# Fitting an antibody to the helical face of an XRE family regulator

The site on this bacterial XRE family transcriptional regulator mixes two kinds of chemistry. Its helices and connecting loops present leucine, valine and alanine close to histidines and several acidic side chains. An antibody Fv has to cover the nonpolar patches without burying polar groups that then find no partner.

The target sequence, possibly one domain of the protein: MTAAAAAPASQAEEFNPDPGALLDAVTKHLNLKNDAALARALEFAPPVISKIRHSKLPVGAMALIRMHEVSGIEIKDLRALMGDRRKHFRGQASE

The starting Fv: VH: EVQLLESGGGLVQPGGSLRLSCAASGFSISRYLLSWVRQAPGKGLELVSDIRSRALGYATYYSDSVKDRFTISRDDSKNTLYLQMNSLRAEDTAVYYCTVIKSIRKQYWGQGTLVTVSS VL: DIQLTQSPSSLSASVGDRVTITCRASQSVISARINLLHWYQQKPGKAPKLLIYRASSLQSGVPSRFSGSGSGTDFTLTISSLQPEDFATYYCQHVPYLGSTFGGGTKVEIK

Computed backbone of the complex, before any changes:
Amino acid sequence: MTAAAAAPASQAEEFNPDPGALLDAVTKHLNLKNDAALARALEFAPPVISKIRHSKLPVGAMALIRMHEVSGIEIKDLRALMGDRRKHFRGQASE
Amino acid sequence: EVQLLESGGGLVQPGGSLRLSCAASGFSISRYLLSWVRQAPGKGLELVSDIRSRALGYATYYSDSVKDRFTISRDDSKNTLYLQMNSLRAEDTAVYYCTVIKSIRKQYWGQGTLVTVSS
Amino acid sequence: DIQLTQSPSSLSASVGDRVTITCRASQSVISARINLLHWYQQKPGKAPKLLIYRASSLQSGVPSRFSGSGSGTDFTLTISSLQPEDFATYYCQHVPYLGSTFGGGTKVEIK
């Protein structure tokens, strides 16, 4: 009899995206000095990056798309940097 | 379809100048890393220069062999990359390739233009 | 700058042989958890053609006999069964934020 608890364990597994890890990796990859420089490169207002870093605003689809456009890093790899194990972000064309 | 076409190569005497152009078609270059890569006859590939997008401040890199003699530039409205080559030397003789890096997996090359520096 | 050292500089092999080419970087090429190391094939008179990106990912349209492996500083390109059309020079490439670099190349000759 196989362990029937595998599904409850996977459901109980906490998913805690690390937006700071994503921001730091992209900043380092682009050789940028700080969050203000990252905001300018992504064409966001400076408070947006700070809010993402402090989990006051989620990393949304637009942020991932702009990071991809500026850095060349694929969206799946950007999601992996913040620990997101969901498949692709919502709003993408079906594939 | 992405196409990159280099032009402006030719024969030039040492100390002379040339300006290379690379016209891109099938996409806009405006967001991407652009490069010139050269290959001397019978030799390997050598980066000449890189240039980043406007959003990244047009940050540039030059190899030591060309620094202060060559200038990379881009005109995104004309979808064109340039290389101004001054004070040319015999060792600058090479095929010059234009490259575009749209993403880690989407890297494109032109067919090259020959620059020959000799008396 | 990161230096890439390819080995060997040239080799001769027969059709059907397994060929391995190495590329060693002077420093890690990992950025954003990605190996920024790529492999190119260049035939005489042609522009280089991308074979492998991110150390091990096969480019579209490239035959499956080509594979890449390694991480950080040590990388290998493998041709599992050499074909006559694989006569070419192979380059590894590192693509950082600025200042791409290439290995010295490996010329593969068919016996």

All structures and outcomes here are computed, and every statement about binding rests on a predicted interface, with nothing measured. Numbering runs sequentially along each chain.

At the start, heavy-chain Arg31 and Arg105 and light-chain Arg54 form salt bridges with target Glu69, Glu74 and Asp77, respectively. Heavy-chain Ile104 makes a main-chain hydrogen bond with target Gly72, while CDR-L1 reaches from target His29 to Leu81. Each trial mutates the incumbent, the best design so far, and is compared with it.

## Trial 1

Heavy-chain leucine 56 goes to tyrosine and light-chain arginine 54 to histidine. The modelled interaction gets much weaker. Leu56, in CDR-H2, rests against target Leu30 and Val70, and Arg54, in CDR-L2, pairs with target Asp77. The variant cannot be placed reliably, so its contacts are unknown. A rigid phenol may fit poorly where leucine sits, but the two mutations cannot be separated.

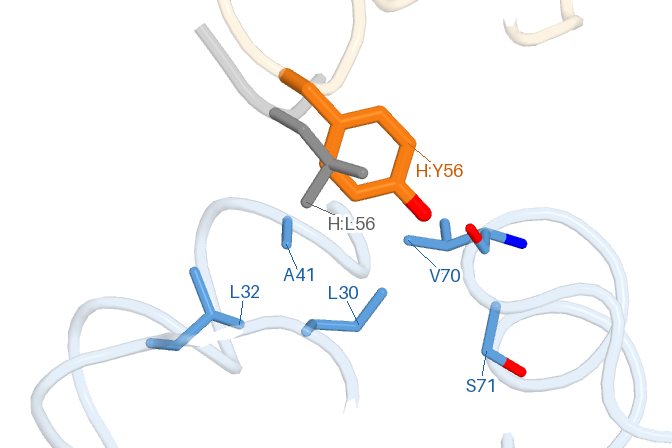
Heavy-chain leucine 56 to tyrosine, laid onto the earlier pose near target Leu30, Leu32 and Val70, with the old side chain gray, the new one orange and target residues blue. Only one of the repeated predictions is pictured each time, with dashes for its possible hydrogen bonds; the text counts only contacts that most of the models share.

## Trial 2

Heavy-chain arginine 105 and light-chain alanine 32 both become tryptophan, and light-chain arginine 33 becomes phenylalanine. This is computed to be strongly unfavorable, and no dependable binding mode emerges. In the incumbent, Arg105 of CDR-H3 pairs with target Glu74. The two CDR-L1 residues lie against target Leu81, with Arg33 also hydrogen bonding to the target Ala80 backbone. The aromatic rings add bulk and remove two positive charges near an acidic surface, and either could be responsible.

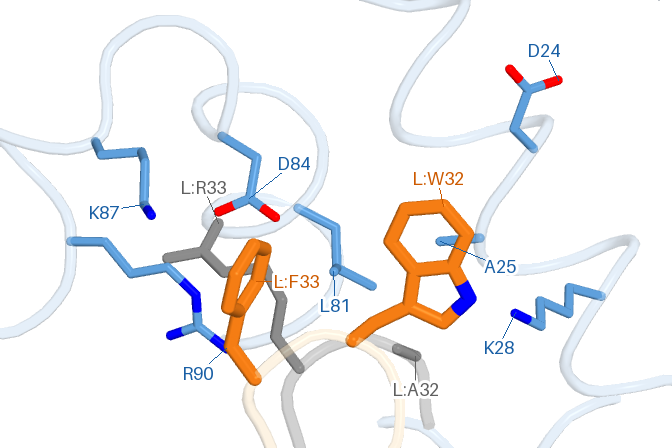
Light-chain alanine 32 to tryptophan and arginine 33 to phenylalanine, with target Ala25, Lys28, Leu81 and Asp84.

## Trial 3

Changing heavy-chain serine 103 to leucine and light-chain arginine 54 to lysine leaves the modelled interaction about the same. In CDR-H3, leucine keeps the contact with target Gly72 and reaches His68, but gives up serine's hydrogen bond to Glu74. Its neighbor Ile104 loses contact with target Ile73. The lysine bridges both target Glu74 and Asp77, and the arginine's close approach to the like charge of target Lys76 is gone. Gains and losses plausibly cancel, and the incumbent stays.

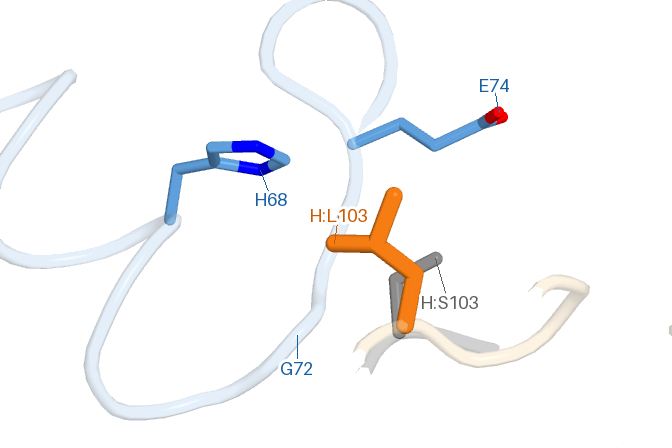
Heavy-chain serine 103 to leucine, with target His68, Gly72 and Glu74.

## Trial 4

Light-chain tyrosine 97 to glutamine, in CDR-L3, is expected to help. Tyrosine lies against target Leu30 and Asn31. Glutamine keeps Leu30 and trades Asn31 for His29, which it both touches and hydrogen bonds. Heavy-chain Arg52 also gains a hydrogen bond to the target Leu30 backbone. A flexible amide seems to suit the histidine's surroundings well enough to outweigh a loosening of CDR-H3, where Ser103 and Ile104 lose their hydrogen bonds. This variant becomes the incumbent.

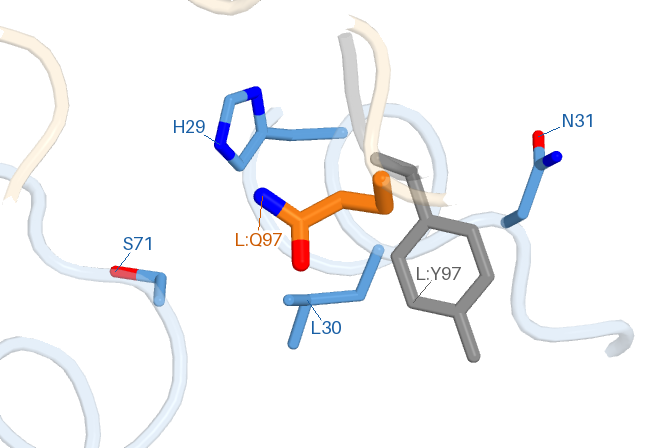
Light-chain tyrosine 97 to glutamine, with target His29, Leu30, Asn31 and Ser71.

## Trial 5

With heavy-chain serine 103 changed to threonine, the modelled interaction gets weaker. In this incumbent the serine only grazes target Gly72 and Glu74, and threonine retains just the faint Gly72 contact. So small a difference hardly explains the result. Branching at the beta carbon may restrict the shape of CDR-H3.

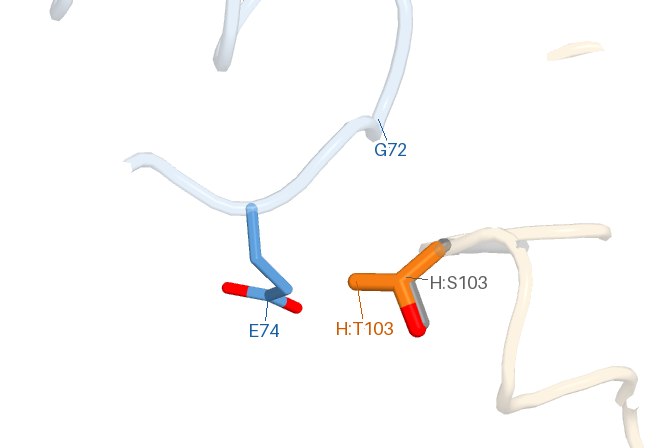
Heavy-chain serine 103 to threonine, with target Gly72 and Glu74.

## Trial 6

Heavy-chain alanine 55 goes to valine, heavy-chain glutamine 107 to histidine, and light-chain arginine 54 to methionine. The combination is computed to be favorable. In CDR-H2, alanine scarcely reaches target Ala41 and Val70, whereas valine sits against Ala41 and Glu43. Position 107, in CDR-H3, makes no persistent contact in either form. Methionine gives up the salt bridge with target Asp77 and merely brushes it.

Heavy-chain Ser103 and Ile104 recover their hydrogen bonds to target Glu74 and Gly72, although Leu56 slips off target Leu30. Better filling by valine is a plausible contribution, but the gain belongs to the set, and all three mutations carry forward.

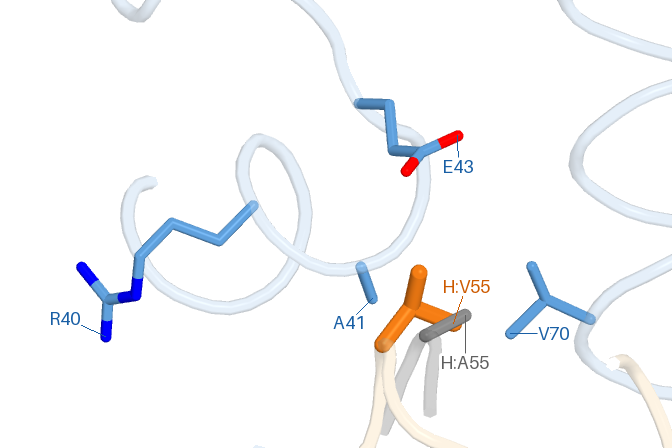
Heavy-chain alanine 55 to valine, with target Arg40, Ala41, Glu43 and Val70.

## Trial 7

Light-chain leucine 36 to glutamine is expected to hurt badly. This CDR-L1 leucine lies against target His29, and with glutamine the model finds no convincing placement for the antibody. The leucine probably gives the imidazole ring a nonpolar surface to rest on, and it may also support its own loop. An amide would do either job poorly.

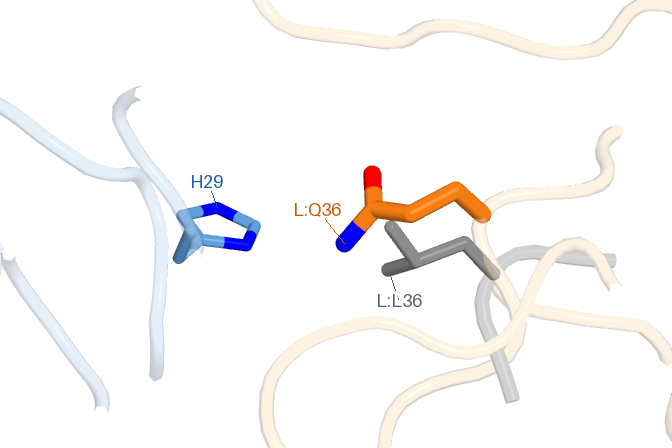
Light-chain leucine 36 to glutamine, beside target His29.

## Trial 8

Heavy-chain serine 103 to valine, together with light-chain leucine 36 to glutamate, is computed to be unfavorable. Valine loses the hydrogen bond to target Glu74 and only skims His68 and Gly72, while the glutamate hardly reaches target His29. Contacts also lapse between heavy-chain Arg31 and target Glu69, heavy-chain Ile104 and target Ile73, and light-chain Ile34 and target Asp77. Both mutations echo earlier losses, from beta branching at 103 and polarity at 36, though their shares here are unknown.

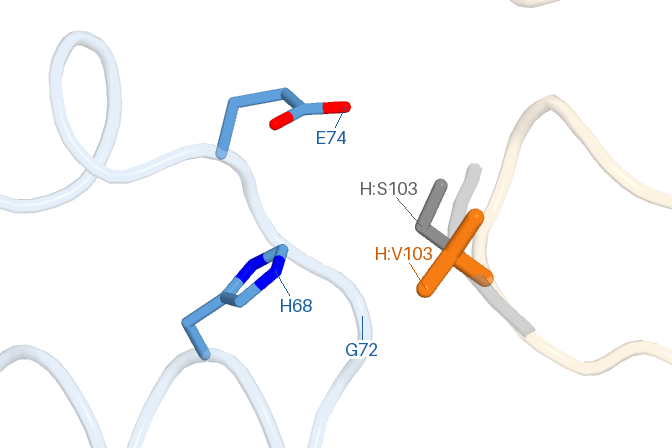
Heavy-chain serine 103 to valine, with target His68, Gly72 and Glu74.

## Trial 9

On the heavy chain, arginine 31 and serine 103 become glutamate and arginine 52 becomes leucine. The modelled interaction gets far weaker, leaving no trustworthy pose. Arg31 of CDR-H1 normally pairs with target Glu69, Arg52 of CDR-H2 bonds to the target Leu30 backbone, and Ser103 bonds to target Glu74. Leucine has no side-chain donor, and both new carboxylates would face acids. Repulsion is a likely factor, although no single mutation is isolated.

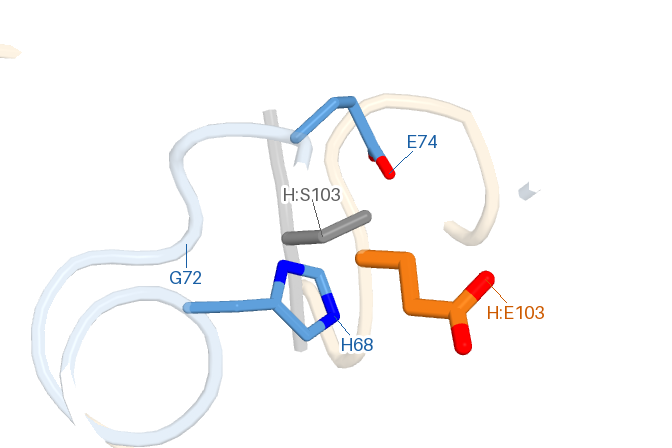
Heavy-chain serine 103 to glutamate, laid onto the earlier pose, with target His68, Gly72 and Glu74.

## Trial 10

Light-chain isoleucine 34 to leucine is computed to be essentially neutral. Both isomers fit against target Ile73 and Asp77, and light-chain Ala32 picks up a contact with target Leu81. This CDR-L1 position appears to accept either shape of aliphatic side chain. The incumbent keeps isoleucine.

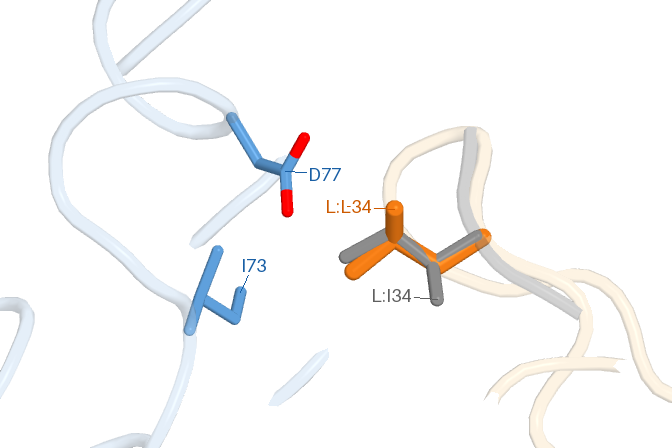
Light-chain isoleucine 34 to leucine, with target Ile73 and Asp77.

## Trial 11

Heavy-chain serine 103 goes to glycine and arginine 105 to leucine, a pair expected to hurt severely. Both original side chains engage target Glu74, the serine through a hydrogen bond and the arginine by lying against it. The variant has no well-defined docking position. Removing both polar partners of the carboxylate could account for this, as could the extra flexibility glycine brings to CDR-H3.

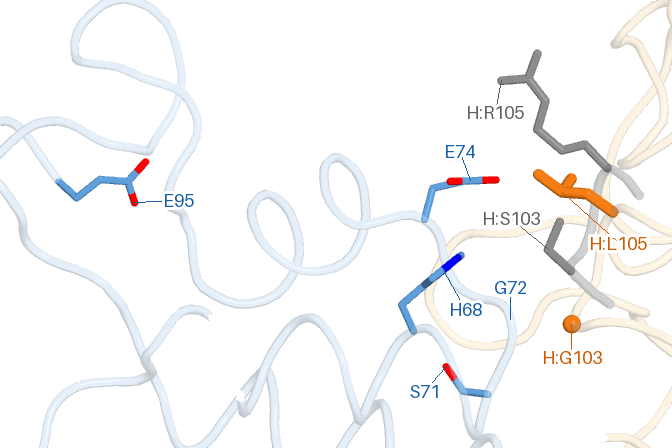
Heavy-chain serine 103 to glycine and arginine 105 to leucine, with target His68, Ser71, Gly72 and Glu74.

## Trial 12

When heavy-chain valine 55 becomes serine, the modelled interaction gets much weaker. Serine still touches target Ala41 and Glu43, and even adds a hydrogen bond to the Ala41 backbone, so the contacts alone do not explain the loss. The likely inference is that this spot rewards nonpolar volume, and that one hydrogen bond does not repay the cost of taking a hydroxyl out of water.

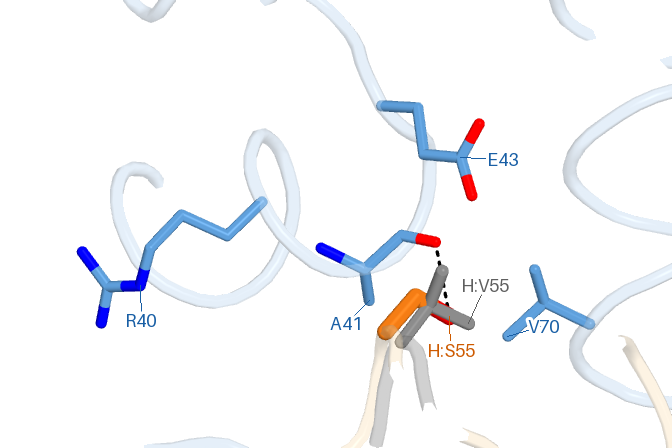
Heavy-chain valine 55 to serine, with target Arg40, Ala41, Glu43 and Val70.

## Trial 13

Light-chain arginine 33 goes to leucine, and light-chain methionine 54 returns to arginine. The pair is computed to be unfavorable. Leucine keeps the contact with target Leu81 but cannot hydrogen bond to the Ala80 backbone, and heavy-chain Ile104 loses touch with target Ile73. Arg54 restores the salt bridge to target Asp77, which is not enough to make up for whatever the pair costs.

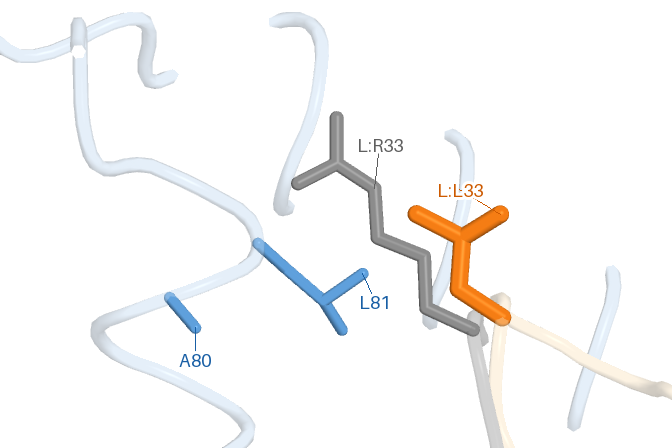
Light-chain arginine 33 to leucine, with target Ala80 and Leu81.

## Trial 14

Light-chain methionine 54 goes to serine and light-chain valine 95 to leucine. The modelled interaction gets stronger. Serine drops methionine's marginal contact with target Asp77, and neither residue at 95, in CDR-L3, touches the target consistently. Direct contacts therefore offer no explanation, though an effect on loop shape or support is possible. Both mutations enter the incumbent.

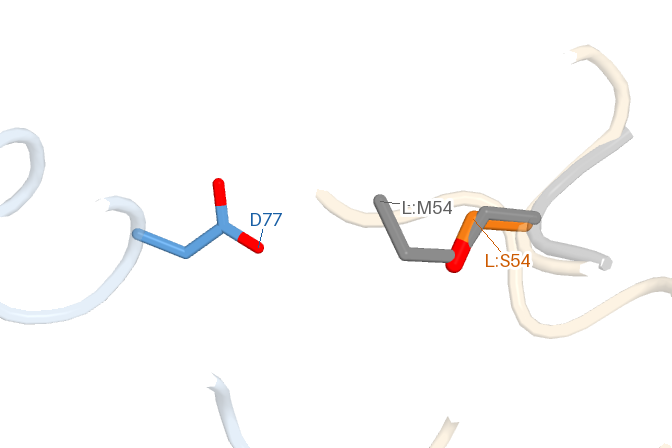
Light-chain methionine 54 to serine, with target Asp77.

## Trial 15

Heavy-chain leucine 56 to methionine is expected to hurt. Leucine now nestles among target Leu30, Leu32 and Val70, and methionine reaches the same residues. Light-chain Gln97 even gains a hydrogen bond to the target Ser71 backbone. The contacts do not account for the loss, but a compact, branched side chain may fill this nonpolar patch better than a longer, more flexible one.

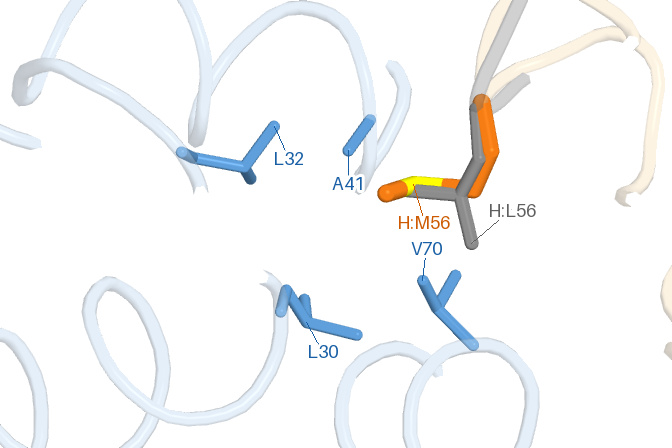
Heavy-chain leucine 56 to methionine, with target Leu30, Leu32, Ala41 and Val70.

## Trial 16

Heavy-chain valine 55 reverts to alanine while light-chain serine 31 becomes aspartate, and the modelled interaction gets weaker. Valine touches target Ala41, Glu43 and Val70, whereas alanine reaches only Ala41. Nearby, heavy-chain Arg54 loses its salt bridge with target Glu43. In CDR-L1, aspartate preserves serine's hydrogen bond to target His29 and lies against that residue, while light-chain Ala32 loses contact with it. The result fits a need for nonpolar bulk at 55, though the aspartate may contribute.

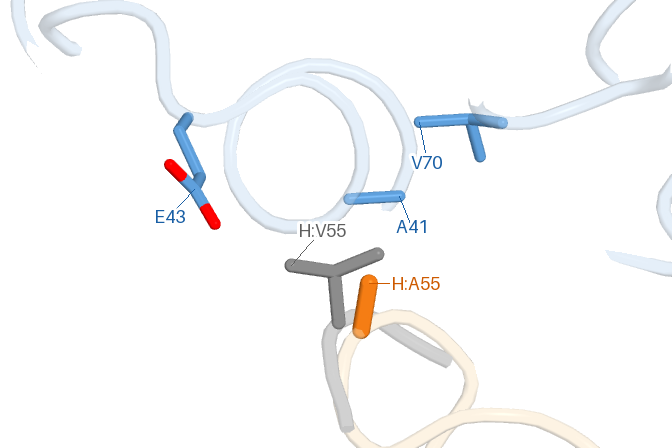
Heavy-chain valine 55 to alanine, with target Ala41, Glu43 and Val70.

## Trial 17

Heavy-chain tyrosine 32 to phenylalanine makes no appreciable difference to the modelled interaction. Either ring, in CDR-H1, makes only glancing contact with target Glu69. The hydroxyl appears to contribute little, and the incumbent stands.

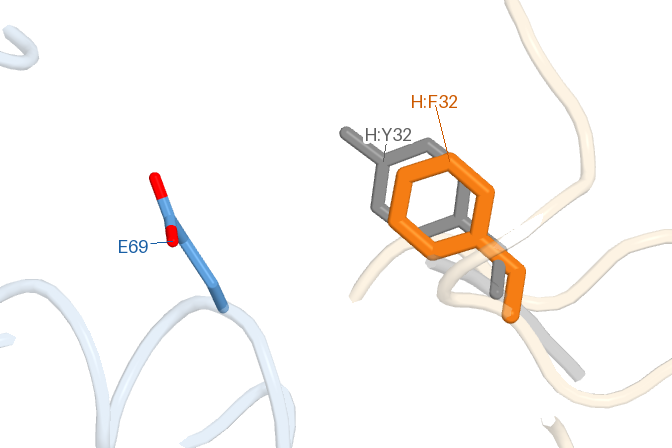
Heavy-chain tyrosine 32 to phenylalanine, beside target Glu69.

## The resulting design

The best design comes from trial 14. Relative to the start, it carries heavy-chain Val55 and His107 and light-chain Ser54, Leu95 and Gln97. Its interface is confidently modelled, and its predicted interaction is far stronger than that of the starting Fv.

Its sequences: VH: EVQLLESGGGLVQPGGSLRLSCAASGFSISRYLLSWVRQAPGKGLELVSDIRSRVLGYATYYSDSVKDRFTISRDDSKNTLYLQMNSLRAEDTAVYYCTVIKSIRKHYWGQGTLVTVSS VL: DIQLTQSPSSLSASVGDRVTITCRASQSVISARINLLHWYQQKPGKAPKLLIYSASSLQSGVPSRFSGSGSGTDFTLTISSLQPEDFATYYCQHLPQLGSTFGGGTKVEIK

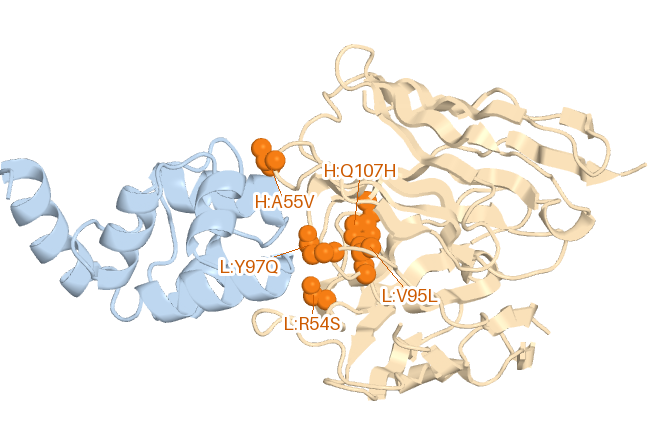
The final complex, with the target pale blue, the antibody pale orange and the side chains that differ from the start as orange spheres.

## What this target wants from a binder

The predictions favor compact, branched nonpolar side chains in CDR-H2: heavy-chain Val55 against target Ala41, Glu43 and Val70, and Leu56 among target Leu30, Leu32 and Val70. Around target His29 they favor a mixed environment, with light-chain Leu36 providing nonpolar contact and Gln97 and Ser31 providing hydrogen bonds. Light-chain position 34 takes isoleucine or leucine against target Ile73 and Asp77.

In the best model, heavy-chain Arg31, Arg54 and Arg105 pair with target Glu69, Glu43 and Glu74. Heavy-chain Ser103 also bonds to Glu74, Ile104 and Arg52 bond to the target backbone, and light-chain Arg33 covers target Leu81. The evidence for keeping these arginines comes only from the models and from combined mutations. The salt bridge from light-chain position 54 to target Asp77 appears dispensable.

The predictions argue against polar residues at heavy-chain 55 and light-chain 36, methionine at heavy-chain 56, and beta branching at heavy-chain 103. Less directly, they discourage carboxylates facing the target's glutamates and several bulky aromatics introduced together. An added hydrogen bond or salt bridge is, by itself, no guarantee of stronger predicted binding here.